The target is a NADAR family protein from Gammaproteobacteria: MQIDAVARAIEAALATEPLDVPKASLTNAVLGFAGSTRFLSNFWFASVEFEGLVYPTTEHAYQAAKTLSSTQRYSIRSLPKPWEAKSAGRNIALRDDWNDVRTEVMLELAHKKFMHPQLRTALLGLGSRPIYEVTTRWNDTTWGVVERHDHFHGANRLGRILMAVRDEIVCELTIT

The starting design is a 75-residue minibinder: MALDIDLSGFSPEQQKGVRKFLDEMEMYHMKQGGLTKKKAQKFLKEVRKELNLSDEQYEKVKKFLSKYREYLENQ

Predicted structure:
Amino acid sequence: MQIDAVARAIEAALATEPLDVPKASLTNAVLGFAGSTRFLSNFWFASVEFEGLVYPTTEHAYQAAKTLSSTQRYSIRSLPKPWEAKSAGRNIALRDDWNDVRTEVMLELAHKKFMHPQLRTALLGLGSRPIYEVTTRWNDTTWGVVERHDHFHGANRLGRILMAVRDEIVCELTIT
Amino acid sequence: MALDIDLSGFSPEQQKGVRKFLDEMEMYHMKQGGLTKKKAQKFLKEVRKELNLSDEQYEKVKKFLSKYREYLENQ
Repeated sequence: MQIDAVARAIEAALATEPLDVPKASLTNAVLGFAGSTRFLSNFWFASVEFEGLVYPTTEHAYQAAKTLSSTQRYSIRSLPKPWEAKSAGRNIALRDDWNDVRTEVMLELAHKKFMHPQLRTALLGLGSRPIYEVTTRWNDTTWGVVERHDHFHGANRLGRILMAVRDEIVCELTIT
Repeated sequence: MALDIDLSGFSPEQQKGVRKFLDEMEMYHMKQGGLTKKKAQKFLKEVRKELNLSDEQYEKVKKFLSKYREYLENQ
């Protein structure tokens, strides 16, 4: 997968697409990460390598990527739980280019996460269903969508990334 | 020791809504680093209105949510 090109395509689509989607249009979608779809969450325990360190979850790696400090990255890597990593990331001094690279970083991490064979199979098992991270309880319209009356509102960056990774896997399987 | 709520006496729509709510509470706990009693009660009141839970149904979910919060804190 050409990570930078795919990340740019996701951001380009967001610049022109409506961020509100009628609930009625999403009858077949994955709406939120629960039960059999919990593995889609960045908080799922699955090791991910990023720039020379192996992290216990995508969330650990994402929060560590906010800094170029190897000391802070190692500290975040060593936290037992992903919400501790999220909390540490809130207090980190961001690298200057963070807003420019964060979508590309998340896409790279998702691509590596789904190198795990069982997770790869589970992602393919969703078929072509649209994927939405429902974040209503914690109001994250950057990575997910929030319920507003009869619509979902938000960029759904994580859902778009997960669908792009699934599409790449399907493409790989059809090119032999 | 898995915790599961007994939803006998709830409609199929209410059962689906309560299970969705409990999944959301687990995810909230993970995403926010915890789920306080005050926050859990606030969310439950919203769900009560959405699912039109009776007083009896509401108290059943409220009791289970209290046990579920303790379970989540011990994970």

The site combines the target's helical residues Arg38, Trp83 and Lys86 with loop residues including Phe43, Glu133, Arg137 and Trp138. The binder lays its first helix across this surface, while its second helix meets Arg137. All structures and binding effects here are computed, and only experiments could confirm them. Each variant is compared with the parent sequence, the best design up to that point.

What does Val47Tyr/Gln75Trp do? The binder's Val47, in the second helix, grazes the target's Arg137, and its terminal Gln75 makes a backbone hydrogen bond to the target's Lys81. The pair is predicted to weaken binding. The variant has no reliable pose, and either bulky ring could be responsible.

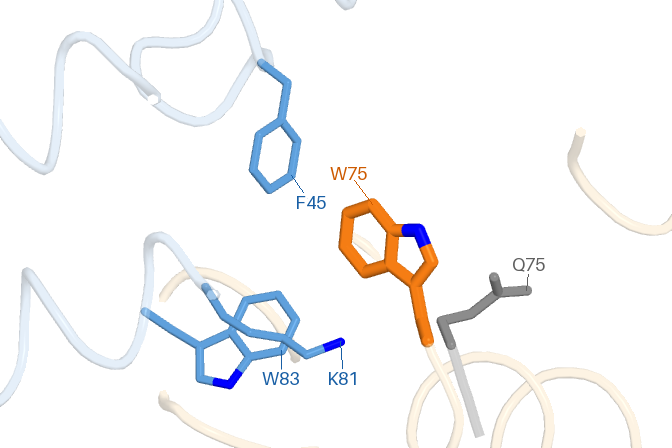
Gln75Trp near the target's Phe45, Lys81 and Trp83, with the old side chain gray, the new one orange and target residues blue. These views use one predicted model apiece and draw its polar contacts as dashes; the text follows the consensus of the predictions, so the two can differ.

How does His29Tyr fare? His29, in the binder's first helix, only brushes the target's Trp83. Predicted binding is about the same, so the parent sequence stays. Tyrosine does pack against Trp83, while the Gln75 hydrogen bond disappears; an added contact need not bring a net gain.

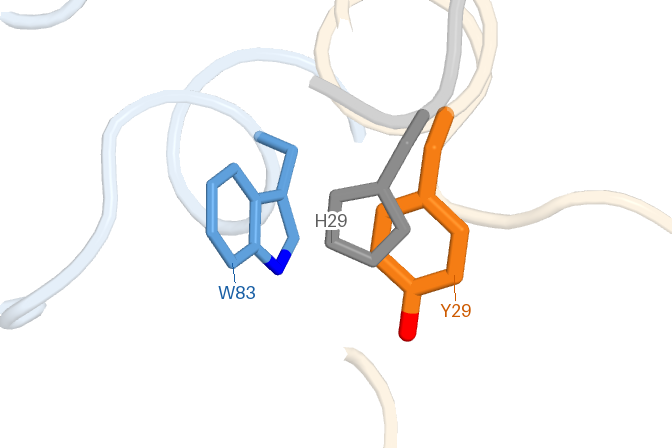
His29Tyr beside the target's Trp83.

What about Phe43Val? The binder's Phe43, in the second helix, rests against the target's Arg137. This edit is expected to hurt. No dependable pose emerges, perhaps because a short, nonpolar valine offers the arginine neither a broad face nor an opposite charge.

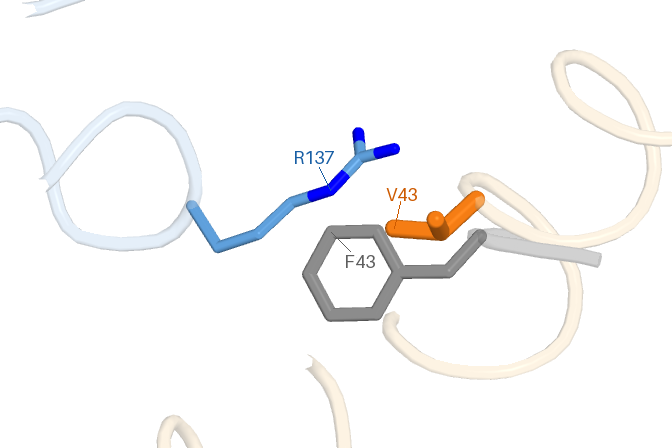
The binder's Phe43Val beside the target's Arg137.

Does Asp4Asn matter? Asp4 lies in a binder loop with no lasting target contact. Predicted binding is essentially unchanged, and the edit is not kept. Asparagine also stays clear of the target. The Gln75 bond vanishes again, suggesting that it contributes little.

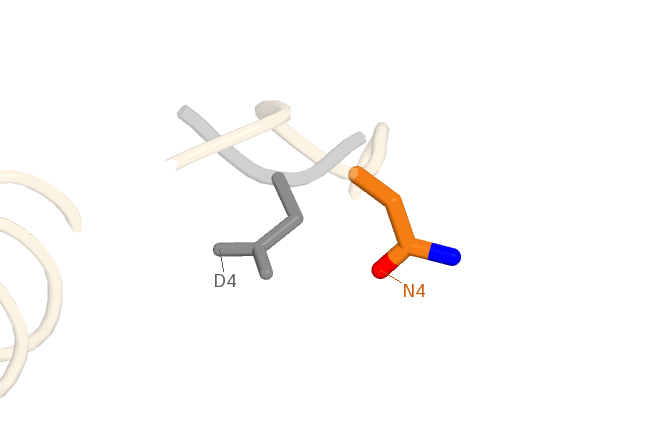
Asp4Asn, with no target residue close enough to draw.

What happens with Glu24Met/Glu46Phe? These glutamates, one on each of the binder's first two helices, form salt bridges with the target's Arg137. The variant is predicted to destabilize the complex. Its placement is uncertain, plausibly because the arginine loses its acidic partners, though the two edits cannot be separated.

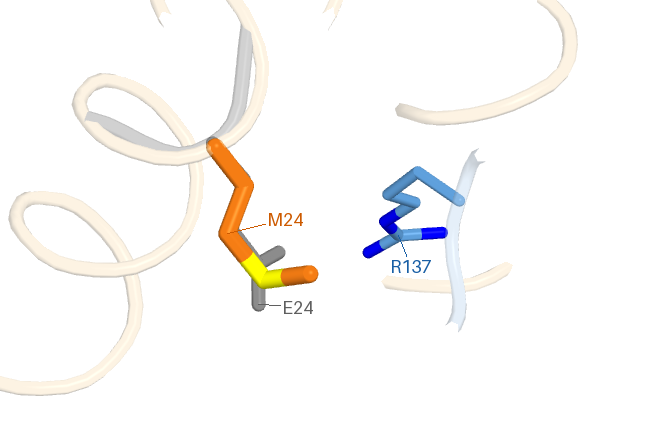
Glu24Met near the target's Arg137, with the variant laid onto the parent's pose.

And Met30Leu? Met30, in the binder's first helix, packs against the target's Phe43 and Trp83. Predicted binding is stronger, and this becomes the parent sequence.

Leucine itself makes only light contact with those rings and the target's Arg38. Elsewhere, the binder's Lys20 gains a salt bridge to Glu147, Glu24 packs against Arg137, and Gln32 hydrogen-bonds to Lys86, while Asp23 loses its salt bridge to Arg38 and Gln75 its hydrogen bond. The shorter side chain may let the helix settle differently.

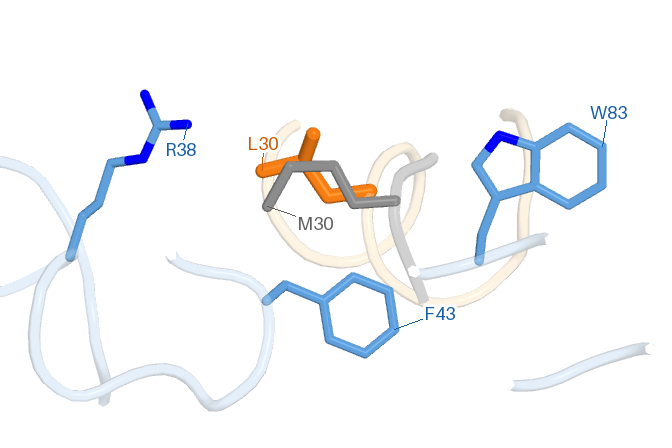
Met30Leu among the target's Arg38, Phe43 and Trp83.

What comes of Leu30Ile/Gln32Phe? The binder's Leu30 has only those light contacts, and Gln32, on the same helix, has its hydrogen bond to the target's Lys86. Together the edits are predicted to strengthen binding greatly, and both are carried forward.

Ile30 packs against the target's Phe43, and Phe32 against Lys86 and Trp138. The binder's Glu50 gains a salt bridge to Arg137, although Tyr28 leaves that arginine and Lys31 loses a backbone hydrogen bond to Lys86. Better nonpolar packing probably explains the gain, with the share of each edit unknown.

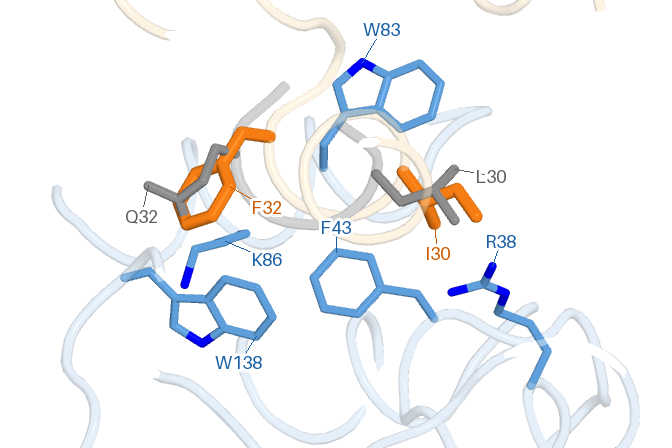
Leu30Ile and Gln32Phe with the target's Arg38, Phe43, Trp83, Lys86 and Trp138.

Where does Glu24Tyr/Met27Arg lead? The binder's Glu24 pairs with the target's Arg137 but also lies near the like-charged Glu147. Met27, a turn along the helix, packs against the target's Arg38, Ser41 and Trp138. Predicted binding is much weaker, with no trustworthy pose. Losing the salt bridge and placing a positive charge beside Arg38 could each be costly.

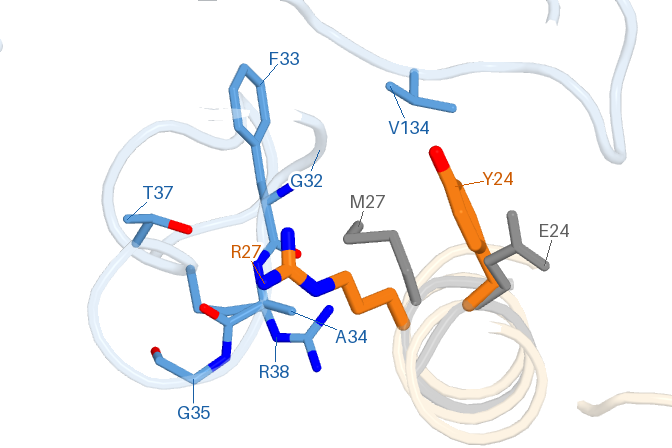
Glu24Tyr/Met27Arg laid onto the parent's pose, with target residues including Phe33, Ala34, Arg38 and Val134.

How about Glu26Asp/Met27Asn? The binder's Glu26 lies against the target's Arg38 and forms a salt bridge with it, next to Met27. The pair is predicted to impair binding severely, leaving the pose unresolved. Aspartate keeps the charge but may lack the reach, while asparagine puts a short polar group where methionine supplied greasy packing.

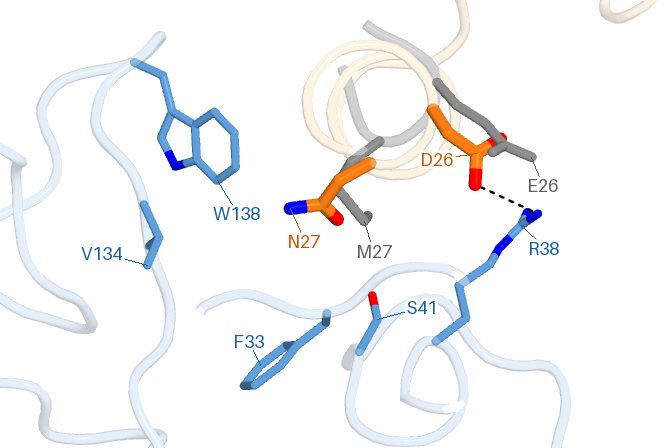
Glu26Asp/Met27Asn near the target's Phe33, Arg38, Ser41, Val134 and Trp138.

What is the effect of Ile30Thr? The binder's Ile30 sits against the target's Phe43. This edit is expected to hurt a great deal. Threonine still packs on the same ring, so the contacts alone do not explain the drop. A smaller side chain bearing a hydroxyl probably suits this aromatic surface less well.

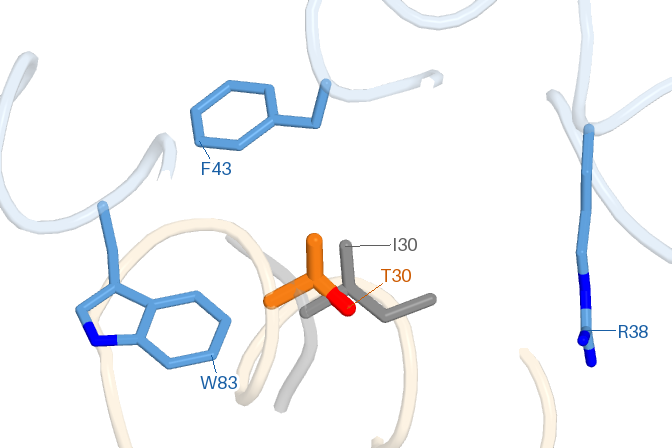
Ile30Thr among the target's Arg38, Phe43 and Trp83.

What follows from Lys31Glu/Phe43Leu? The binder's Lys31 lies along the target's Phe43 and Trp138 and forms a salt bridge with Glu133; the binder's own Phe43 rests on Arg137. The variant is predicted to destabilize the complex sharply, and it cannot be placed with confidence. Charge reversal beside Glu133 is a likely cause, but replacing the ring with leucine may also contribute.

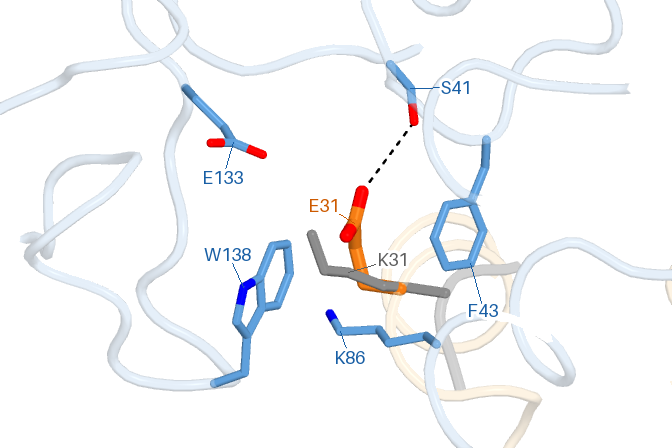
Lys31Glu near the target's Ser41, Phe43, Lys86, Glu133 and Trp138.

What does Phe43Asp/Val47Ile bring? Both binder residues face the target's Arg137 from the second helix, Phe43 packing against it and Val47 just reaching it. The edits are predicted to improve binding, giving a new parent sequence.

Asp43 keeps the packing and adds a salt bridge, while Ile47 remains a glancing contact. The binder's Tyr28 now packs against Arg137 and Trp138, and Lys39 hydrogen-bonds to the Arg137 backbone, though the Glu50 salt bridge is lost. Charge pairing could explain why aspartate fares differently from valine at 43, but it is not tested apart from Val47Ile.

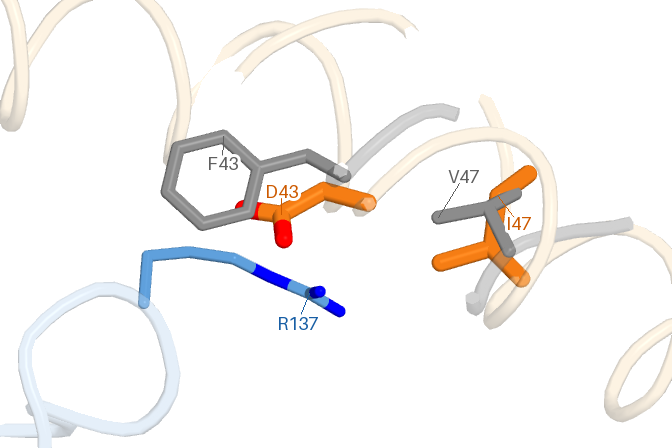
The binder's Phe43Asp and Val47Ile beside the target's Arg137.

How does Phe21Glu/Met27Ile compare? Phe21, in the binder's first helix, skims the target's Arg137, and Met27 still contacts Arg38, Ser41 and Trp138. Predicted binding is far weaker, and no convincing pose is found. Isoleucine is hydrophobic but may lack methionine's reach and flexibility. Replacing Phe21 with a charge could also disturb the binder's fold.

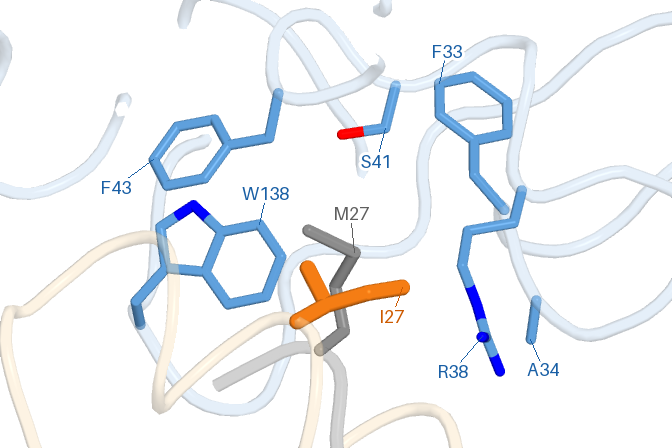
Met27Ile among the target's Phe33, Ala34, Arg38, Ser41, Phe43 and Trp138.

What about Phe32Leu? The binder's Phe32 packs against the target's Lys86 and Trp138. This single edit is predicted to weaken binding substantially. The pose becomes unreliable, suggesting that hydrophobicity alone is insufficient here: a flat ring can cover both a lysine chain and a tryptophan in a way leucine may not.

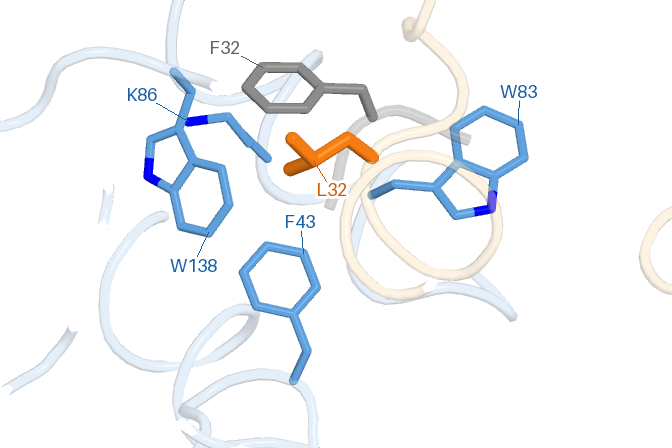
Phe32Leu laid onto the parent's pose, near the target's Phe43, Trp83, Lys86 and Trp138.

What happens with Ile30Leu/Lys39Arg? The binder's Ile30 now packs against the target's Arg38 and Phe43, and Lys39, in the second helix, hydrogen-bonds to the Arg137 backbone. The pair is expected to hurt considerably, with no well-defined pose. Leucine outperformed methionine earlier but may fit less snugly than isoleucine, and the bulkier arginine may not preserve the backbone bond. Either could account for the result.

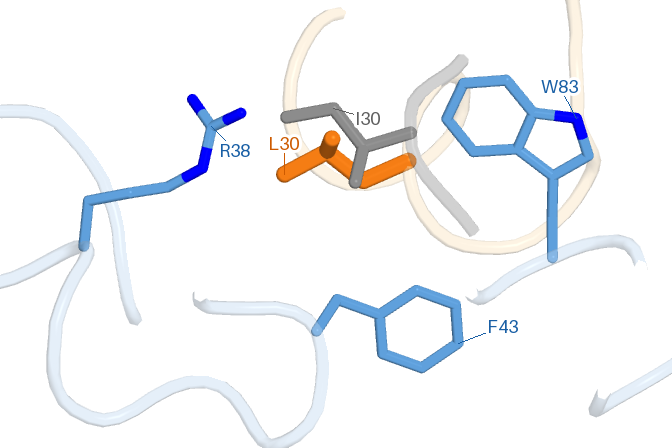
Ile30Leu among the target's Arg38, Phe43 and Trp83.

And what does Lys39Glu do? The binder's Lys39 donates that hydrogen bond to the target's Arg137 backbone. The edit is predicted to impair binding markedly, and the variant's position on the target is uncertain. An acid might seem well matched to arginine, but glutamate cannot donate the bond, and it may repel the binder's nearby Asp43.

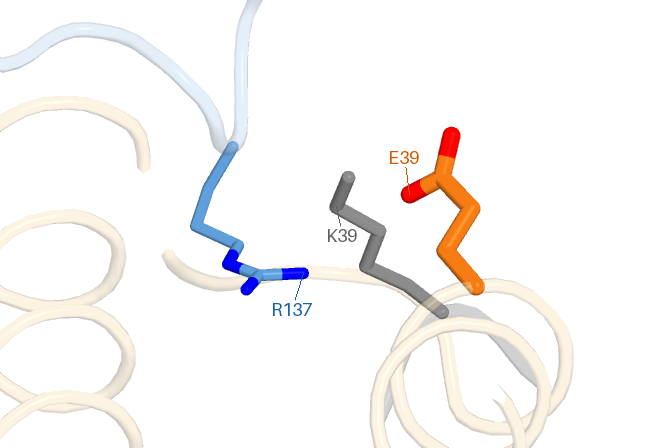
Lys39Glu near the target's Arg137, with the variant laid onto the parent's pose.

The best design overall carries Met30Ile/Gln32Phe/Phe43Asp/Val47Ile. Its modelled interface is confident, and its predicted binding is far stronger than that of the starting design. Its sequence is: MALDIDLSGFSPEQQKGVRKFLDEMEMYHIKFGGLTKKKAQKDLKEIRKELNLSDEQYEKVKKFLSKYREYLENQ

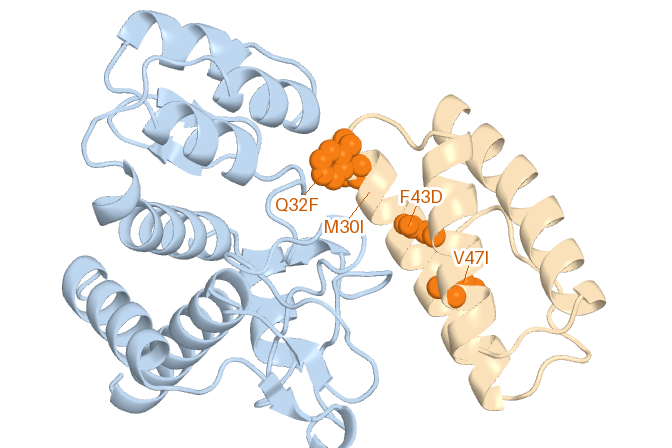
The final complex, with the target pale blue, the binder pale orange and side chains that differ from the start as orange spheres.

For this target, the predictions favor a first helix with a closely fitted nonpolar face: methionine at binder position 27 against the target's Arg38, Ser41 and Trp138, isoleucine at 30 against Phe43, and phenylalanine at 32 across Lys86 and Trp138. Tyr28 adds packing on Arg137 and Trp138.

Around that face, they favor complementary charges. The binder's Glu24, Asp43 and Glu46 surround the target's Arg137, Glu26 meets Arg38, Lys31 meets Glu133, and Lys20 meets Glu147. Lysine at binder position 39 supplies a hydrogen bond to the target's backbone.

The predictions argue most directly against threonine at binder position 30, leucine at 32, glutamate at 39 and valine at 43. Paired edits also caution against replacing Met27, reversing the charge of Lys31 or removing the acids that face the target's arginines.